# Tuning a nanobody against a Paenibacillaceae peptidase A2 domain

The target is a peptidase A2 domain-containing protein from Paenibacillaceae.

Target sequence: MRIQIQNGLPIVSMTLKQDQKSIHLTNVLFDTGCAATVFDTDLLSRIGIQIDFMNGKAKRMYGIGGTSEICYEQIIPNLKIDTIQFTSFPIQLGSIQEPYGFDGILGIDFMLRAKLKADFESLQIFYSS

Starting nanobody, numbered sequentially along the chain: QVQLVESGGGLVQAGGSLRLSCAASGIDFPLFLVAWYRQDPGKQRALVARIGPLGKTDYDDSVKGRFTISRDNAKNTVHLQMNSLKPEDTAVYYCNAVRAFRNLNYWGQGTQVTVSS

Computed backbone of the complex, before any changes:
Amino acid sequence: MRIQIQNGLPIVSMTLKQDQKSIHLTNVLFDTGCAATVFDTDLLSRIGIQIDFMNGKAKRMYGIGGTSEICYEQIIPNLKIDTIQFTSFPIQLGSIQEPYGFDGILGIDFMLRAKLKADFESLQIFYSS
Amino acid sequence: QVQLVESGGGLVQAGGSLRLSCAASGIDFPLFLVAWYRQDPGKQRALVARIGPLGKTDYDDSVKGRFTISRDNAKNTVHLQMNSLKPEDTAVYYCNAVRAFRNLNYWGQGTQVTVSS
């Protein structure tokens, strides 16, 4: 996983795969200050990951101007992120591409599960075995 | 301590220009969605322009072509260049910064813009 510095921010690219569908995301923020991993709702719908209104949890978040917007937290079975297969992984789905320009935000939850090492000298992220 | 400090407001004649600035401290500013809002007496605040962390902009229709929002993440500042000002642009202008997935929402104190005919 390569890091690109865009506007002073660490941006990564990754491929998400579920079942037989995949999507390549190029504007994912690497954010050690975010507890939960988020992906854009519309982008993940392209690989069949939909908001689960039955079993997901709605969470309030701030929109611009402090308005109330909703994202959904749900567990995704058998999600592959790059080379790592997750039997189950909780993610948040929300509208982030339109206002922020991010395809997703990688939080601490992913980093701990994937046992990542980030090297800002080489601008690379390594998965530990 | 988080602070958003607006500056650059004032009195200007119609057709003139002003440049508003918002200086942020105490936050990781490059990660925030930042906007300018206006408030008329007795009304709720209304979006004027917004800019995302990667530079994507959006404008209220009434200011398109006249106002330009920009950000300098190295200096933790956002600007609103206001050209071709009209008396209808008279309002208090507020800087807003939001980071939704960290549950953070901050406002500045506001700066008065007055456009005389």

Every structure and change in binding described here is a prediction, not a measurement.

## Design 1

The binder's CDR3 takes two mutations: V to T at position 98 and A to F at position 100. V98 lies against target Y62, G63 and I64, and A100 against target M61 and Y100. The pair is expected to hurt, so the starting nanobody remains the current lead.

T98 keeps only I64. F100 reaches target I105, but binder Y37 loses target G65. The larger ring may shift the loop and its neighbours.

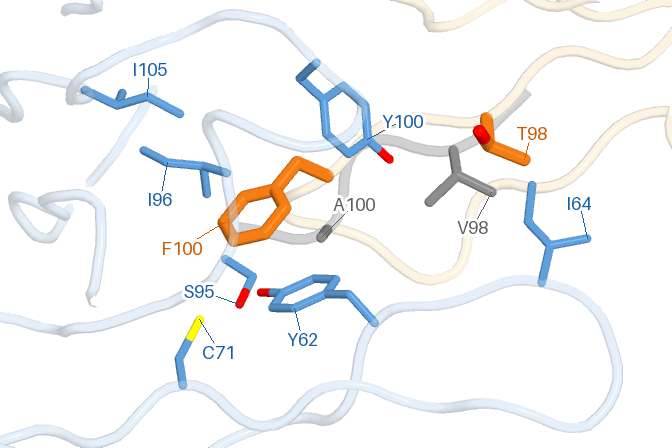
V to T at position 98 and A to F at position 100, with old side chains gray, new ones orange and target residues, including Y62, I64 and Y100, blue. Dashes in these pictures mark polar contacts in a single prediction; the text follows the consensus of the predictions, so the two can differ.

## Design 2

G to F at position 52 replaces a CDR2 glycine that grazes target P99 and Y100. A to P at position 100 replaces the alanine whose backbone hydrogen-bonds to that tyrosine. This is expected to hurt badly.

No reliable binding pose emerges. Proline lacks a backbone NH, and phenylalanine may crowd the glycine's space.

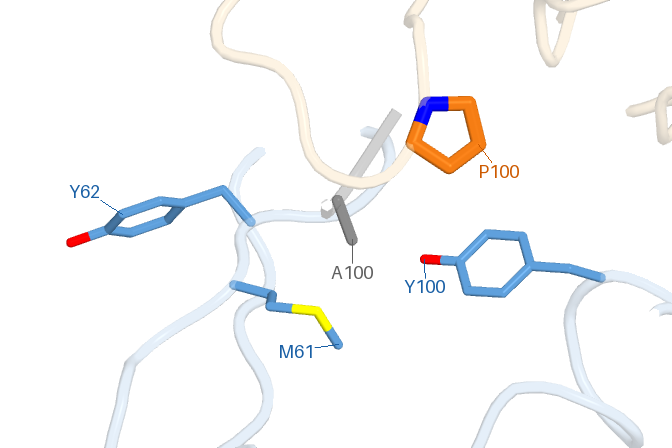
A to P at position 100, beside target M61, Y62 and Y100.

## Design 3

Next come L to Y at position 33 and A to T at position 35. Both original residues touch target I64, and L33 also meets target P99 and Y100. Together, the mutations are expected to hurt severely.

The complex cannot be modelled confidently. Larger, more polar side chains may fit this hydrophobic patch poorly.

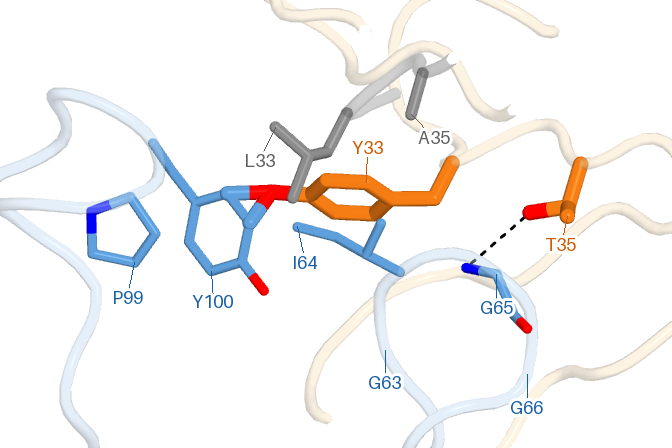
L to Y at position 33 and A to T at position 35, near target I64, P99 and Y100.

## Design 4

R to E at position 99 reverses a charge that pairs with target D31, while N to L at position 103 alters a contact with target Y62. The combination is expected to hurt greatly.

The binder's placement becomes uncertain. Repulsion between the new glutamate and D31 is a plausible cause.

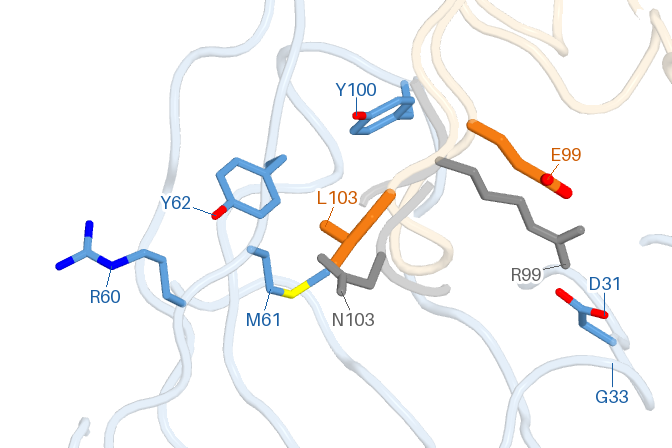
R to E at position 99 and N to L at position 103, with target D31 and Y62.

## Design 5

L to Y at position 33 returns, now with R to V at position 99. The leucine touches target I64, P99 and Y100, and the arginine pairs with target D31. These changes are expected to hurt sharply.

Again there is no dependable pose. Valine cannot form the salt bridge, and tyrosine may be too bulky.

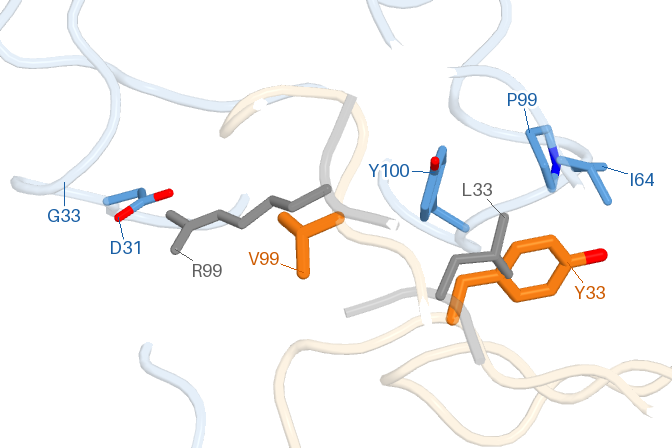
L to Y at position 33 and R to V at position 99, near target D31, I64 and Y100.

## Design 6

L to A at position 31 shortens a side chain resting on target L9 and L29. F to L at position 101 replaces a ring nestled among target V38, M61, C71, I96 and I105. This is expected to hurt.

A31 only brushes L9, while L101 gains target C34 but loses C71 and I96. Reduced hydrophobic burial is a likely cost.

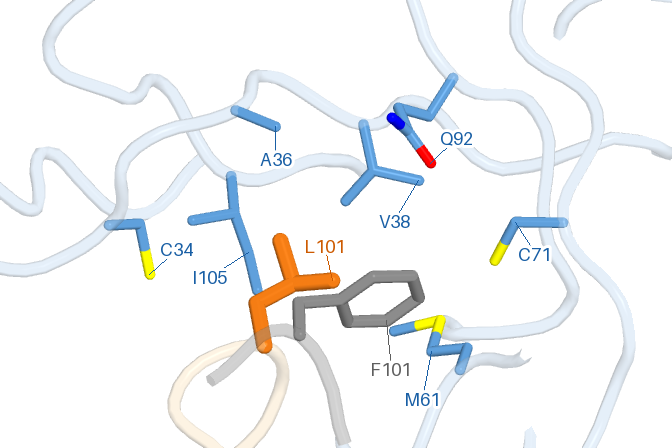
F to L at position 101, among target C34, V38, M61 and I105.

## Design 7

This design combines L to Y at position 31, beside target L9 and L29, with G to N at position 52, where glycine skims target P99 and Y100. The pair is expected to help, and both mutations enter the current lead.

Y31 keeps both leucine contacts, and N52 settles against Y100. Elsewhere, hydrogen bonds are both gained and lost. Either new side chain may fill spare room.

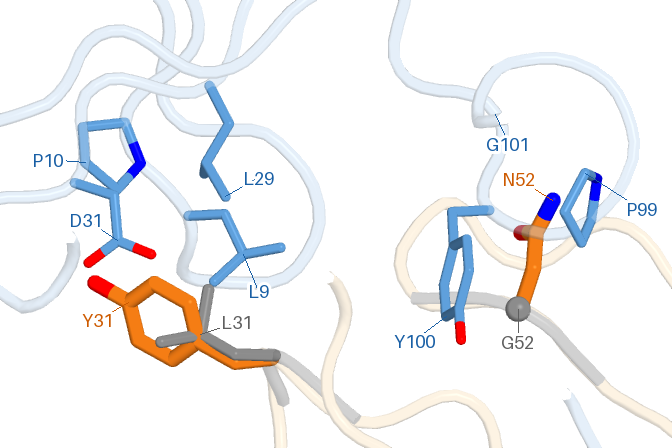
L to Y at position 31 and G to N at position 52, with target L9, L29 and Y100.

## Design 8

N to K at position 52 changes the new contact with target Y100, and G to Y at position 55 enlarges a residue just within reach of target N7. The result is expected to hurt considerably.

K52 hydrogen-bonds to target E98's backbone and Y55 leans on N7, but binder P53 and L54 lose their backbone hydrogen bonds to N7. The added bulk probably displaces CDR2.

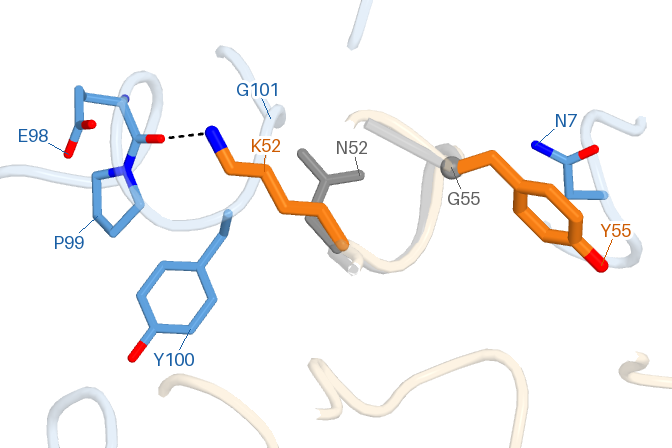
N to K at position 52 and G to Y at position 55, near target N7, E98 and Y100.

## Design 9

CDR1 receives Y to N at position 31 and L to G at position 33. Y31 covers target L9 and L29, and L33 meets target I64 and Y100. Changing both is expected to hurt a great deal.

No convincing complex is predicted, perhaps because two hydrophobic patches lose their partners at once.

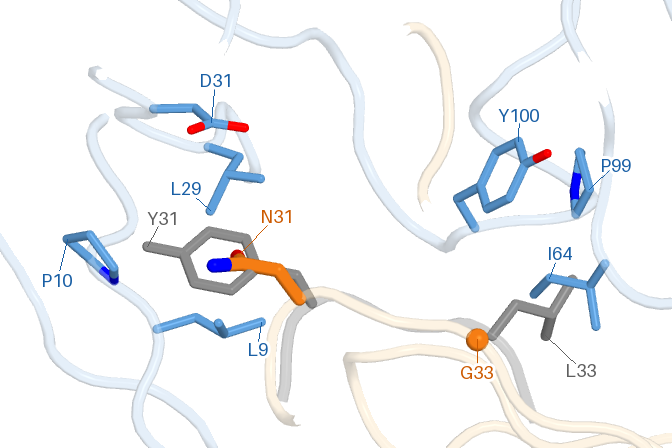
Y to N at position 31 and L to G at position 33, with target L9, L29, I64 and Y100.

## Design 10

Here the mutations are V to L at position 98 and N to G at position 103. V98 touches target Y62 and G63, and N103 hydrogen-bonds to Y62's backbone. They are expected to hurt.

L98 contacts target Y100 instead, and G103 makes only glancing contact. Binder L33 loses target I64, and binder Y37 loses target G65, suggesting a shift away from that strand.

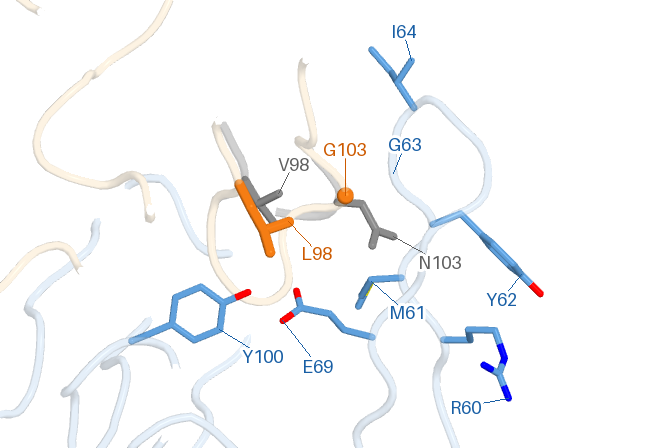
V to L at position 98 and N to G at position 103, near target Y62, G63 and Y100.

## Design 11

D to N at position 58 neutralizes an acid close to target E98. F to M at position 101 puts a flexible chain in the pocket around target V38, M61 and I105. This is expected to help, and the design becomes the current lead.

N58 has no stable target contact, while M101 keeps those pocket contacts but loses target C71 and I96. Relief of charge repulsion is a plausible benefit, though methionine's fit could also contribute.

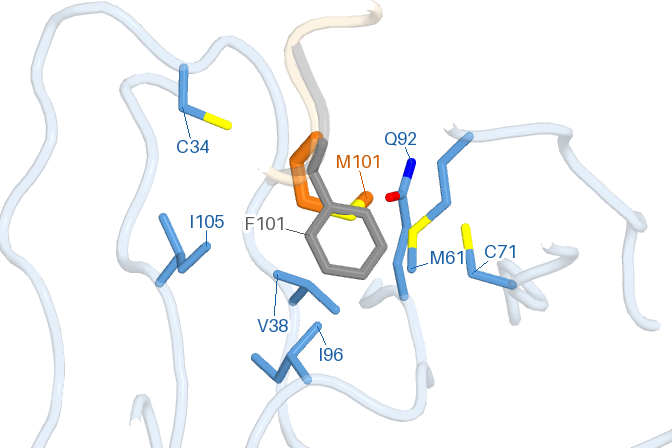
F to M at position 101, among target V38, M61 and I105.

## Design 12

N to H at position 96 and N to M at position 103 replace residues touching target G65 and Y62, respectively. Binding is expected to stay about the same, and neither mutation is kept.

H96 hydrogen-bonds to G65's backbone and M103 adds target M61, but binder Y31 loses target D31 and binder N105 loses target G66. Gains and losses may cancel.

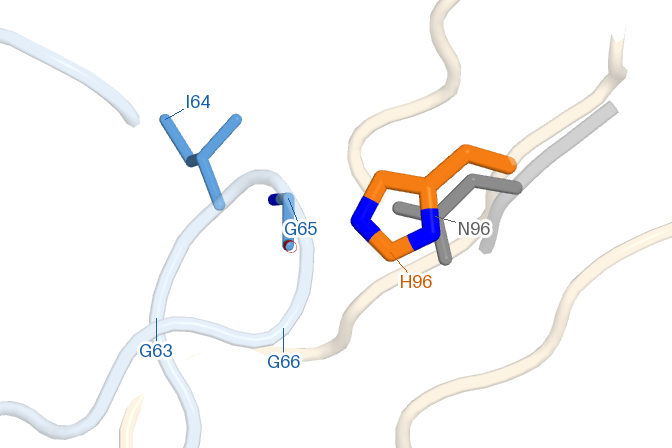
N to H at position 96, beside target G63 through G66.

## Design 13

L to I at position 33 accompanies A to L at position 100. Both old residues contact target Y100, and L33 also touches target P99. The swaps are expected to hurt substantially.

I33 trades P99 for target I64, and L100 adds target I105. These contacts do not explain so large a setback.

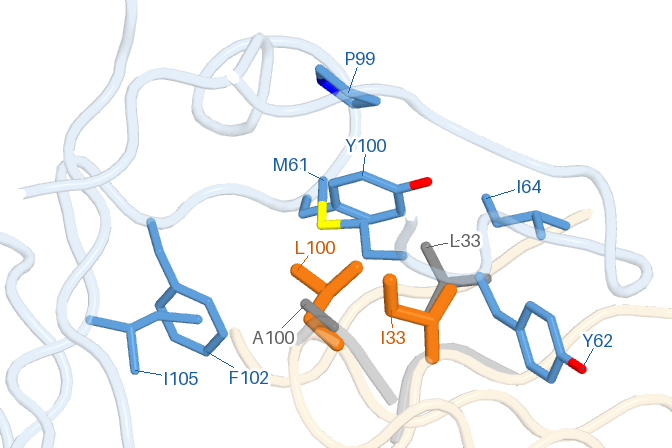
L to I at position 33 and A to L at position 100, with target I64, Y100 and I105.

## Design 14

Y to L at position 31 restores the original residue where tyrosine now touches target L9, L29 and D31. N to R at position 52 replaces contacts with target Y100 and P99's backbone. Together they are expected to hurt.

R52 gains a salt bridge to target E98, but L31 misses D31 and binder L54 loses target G101. The new charge pair may not repay those losses.

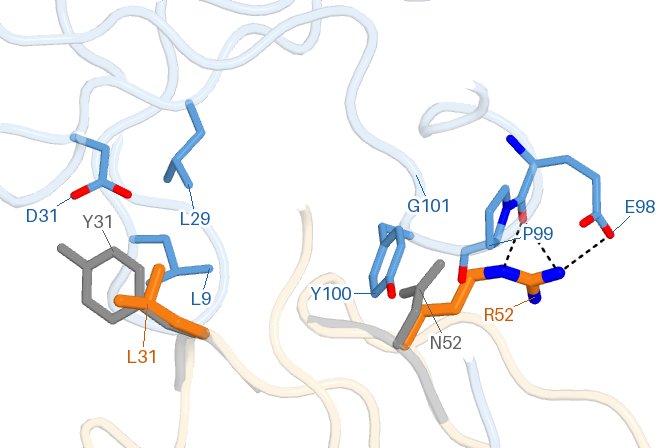
Y to L at position 31 and N to R at position 52, near target L9, D31 and E98.

## Design 15

N to R at position 52, beside target P99 and Y100, now joins P to A at position 30, which rests on target L9. This pairing is also expected to hurt.

A30 retains L9, R52 pairs with target E98, and binder L54 again loses target G101. As with lysine earlier, a long side chain at position 52 may unsettle CDR2.

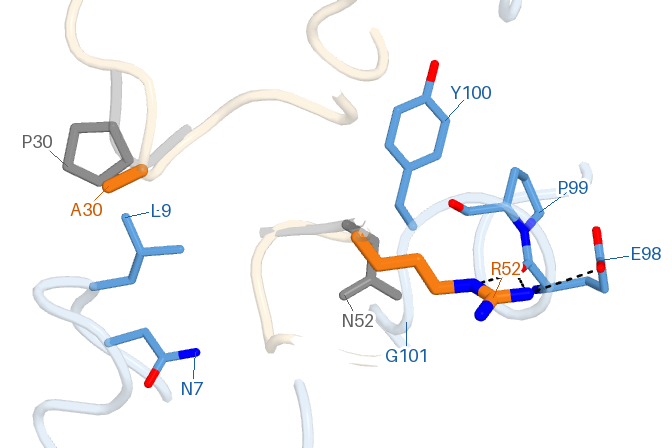
P to A at position 30 and N to R at position 52, with target L9, E98 and G101.

## Design 16

Y to V at position 31 removes the ring contacting target L9, L29 and D31, while N to W at position 103 adds bulk beside target Y62. The exchange is expected to hurt.

V31 touches target F102 instead, and W103 adds target R60. Uncovering the two leucines may outweigh that gain.

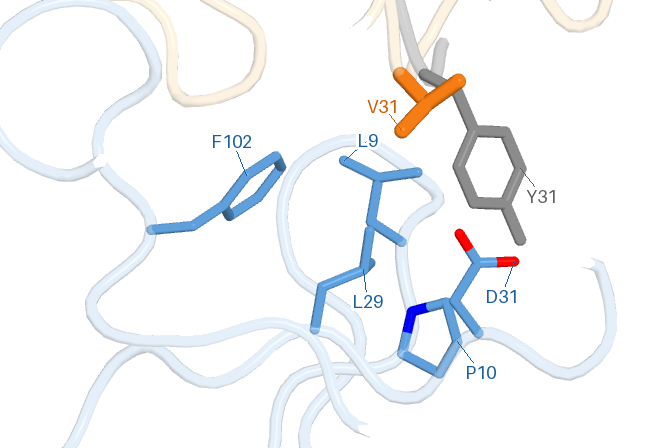
Y to V at position 31, near target L9, L29 and F102.

## Design 17

R to P at position 102 replaces an arginine that touches target G33 and C34 and hydrogen-bonds to G33's backbone. N to G at position 103 removes a side chain lying against target Y62. The pair is expected to help, and both join the current lead.

Neither new residue makes much contact, but binder A100 gains a backbone-to-backbone hydrogen bond with Y62, and binder M101 reaches C34. Proline followed by glycine often favors a turn, which may seat CDR3 better.

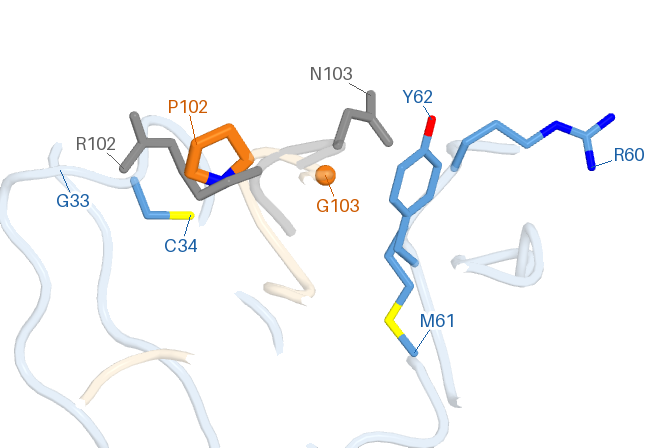
R to P at position 102 and N to G at position 103, beside target G33, C34 and Y62.

## The final nanobody

Design 17 is the best overall, with a confidently modelled interface and far better predicted binding than the start. It carries Y31, N52, N58, M101, P102 and G103.

Final sequence: QVQLVESGGGLVQAGGSLRLSCAASGIDFPYFLVAWYRQDPGKQRALVARINPLGKTNYDDSVKGRFTISRDNAKNTVHLQMNSLKPEDTAVYYCNAVRAMPGLNYWGQGTQVTVSS

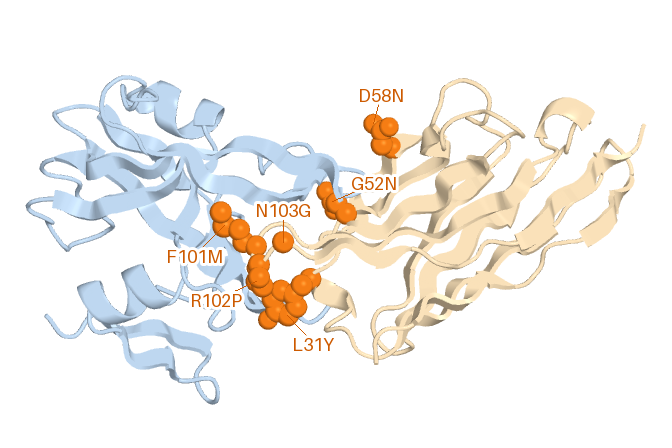
The final complex, with the target pale blue, the binder pale orange and side chains that differ from the start as orange spheres.

## What this target wants

Mutations come in pairs here, so preferences at single positions are inferences.

In CDR1, the predictions favor a broad side chain such as tyrosine at position 31, covering target L9 and L29, and leucine at 33, against target I64 and Y100. Every design replacing that leucine is expected to hurt greatly.

In CDR2, they favor a modest asparagine at 52 and a neutral residue at 58. Binder R50 pairs with target E98, while the backbones of binder P53 and L54 hold target N7.

In CDR3, they favor valine at 98, arginine at 99 for target D31, a small alanine at 100, and hydrophobic methionine at 101 against target C34, V38 and M61. Proline and glycine follow, probably shaping the loop. Framework Y37 holds target G65.

The predictions argue against shrinking position 31, putting long or bulky residues at 52 or 100, and removing the positive charge at 99. Extra contacts alone are a poor guide, especially when existing backbone hydrogen bonds are lost in exchange.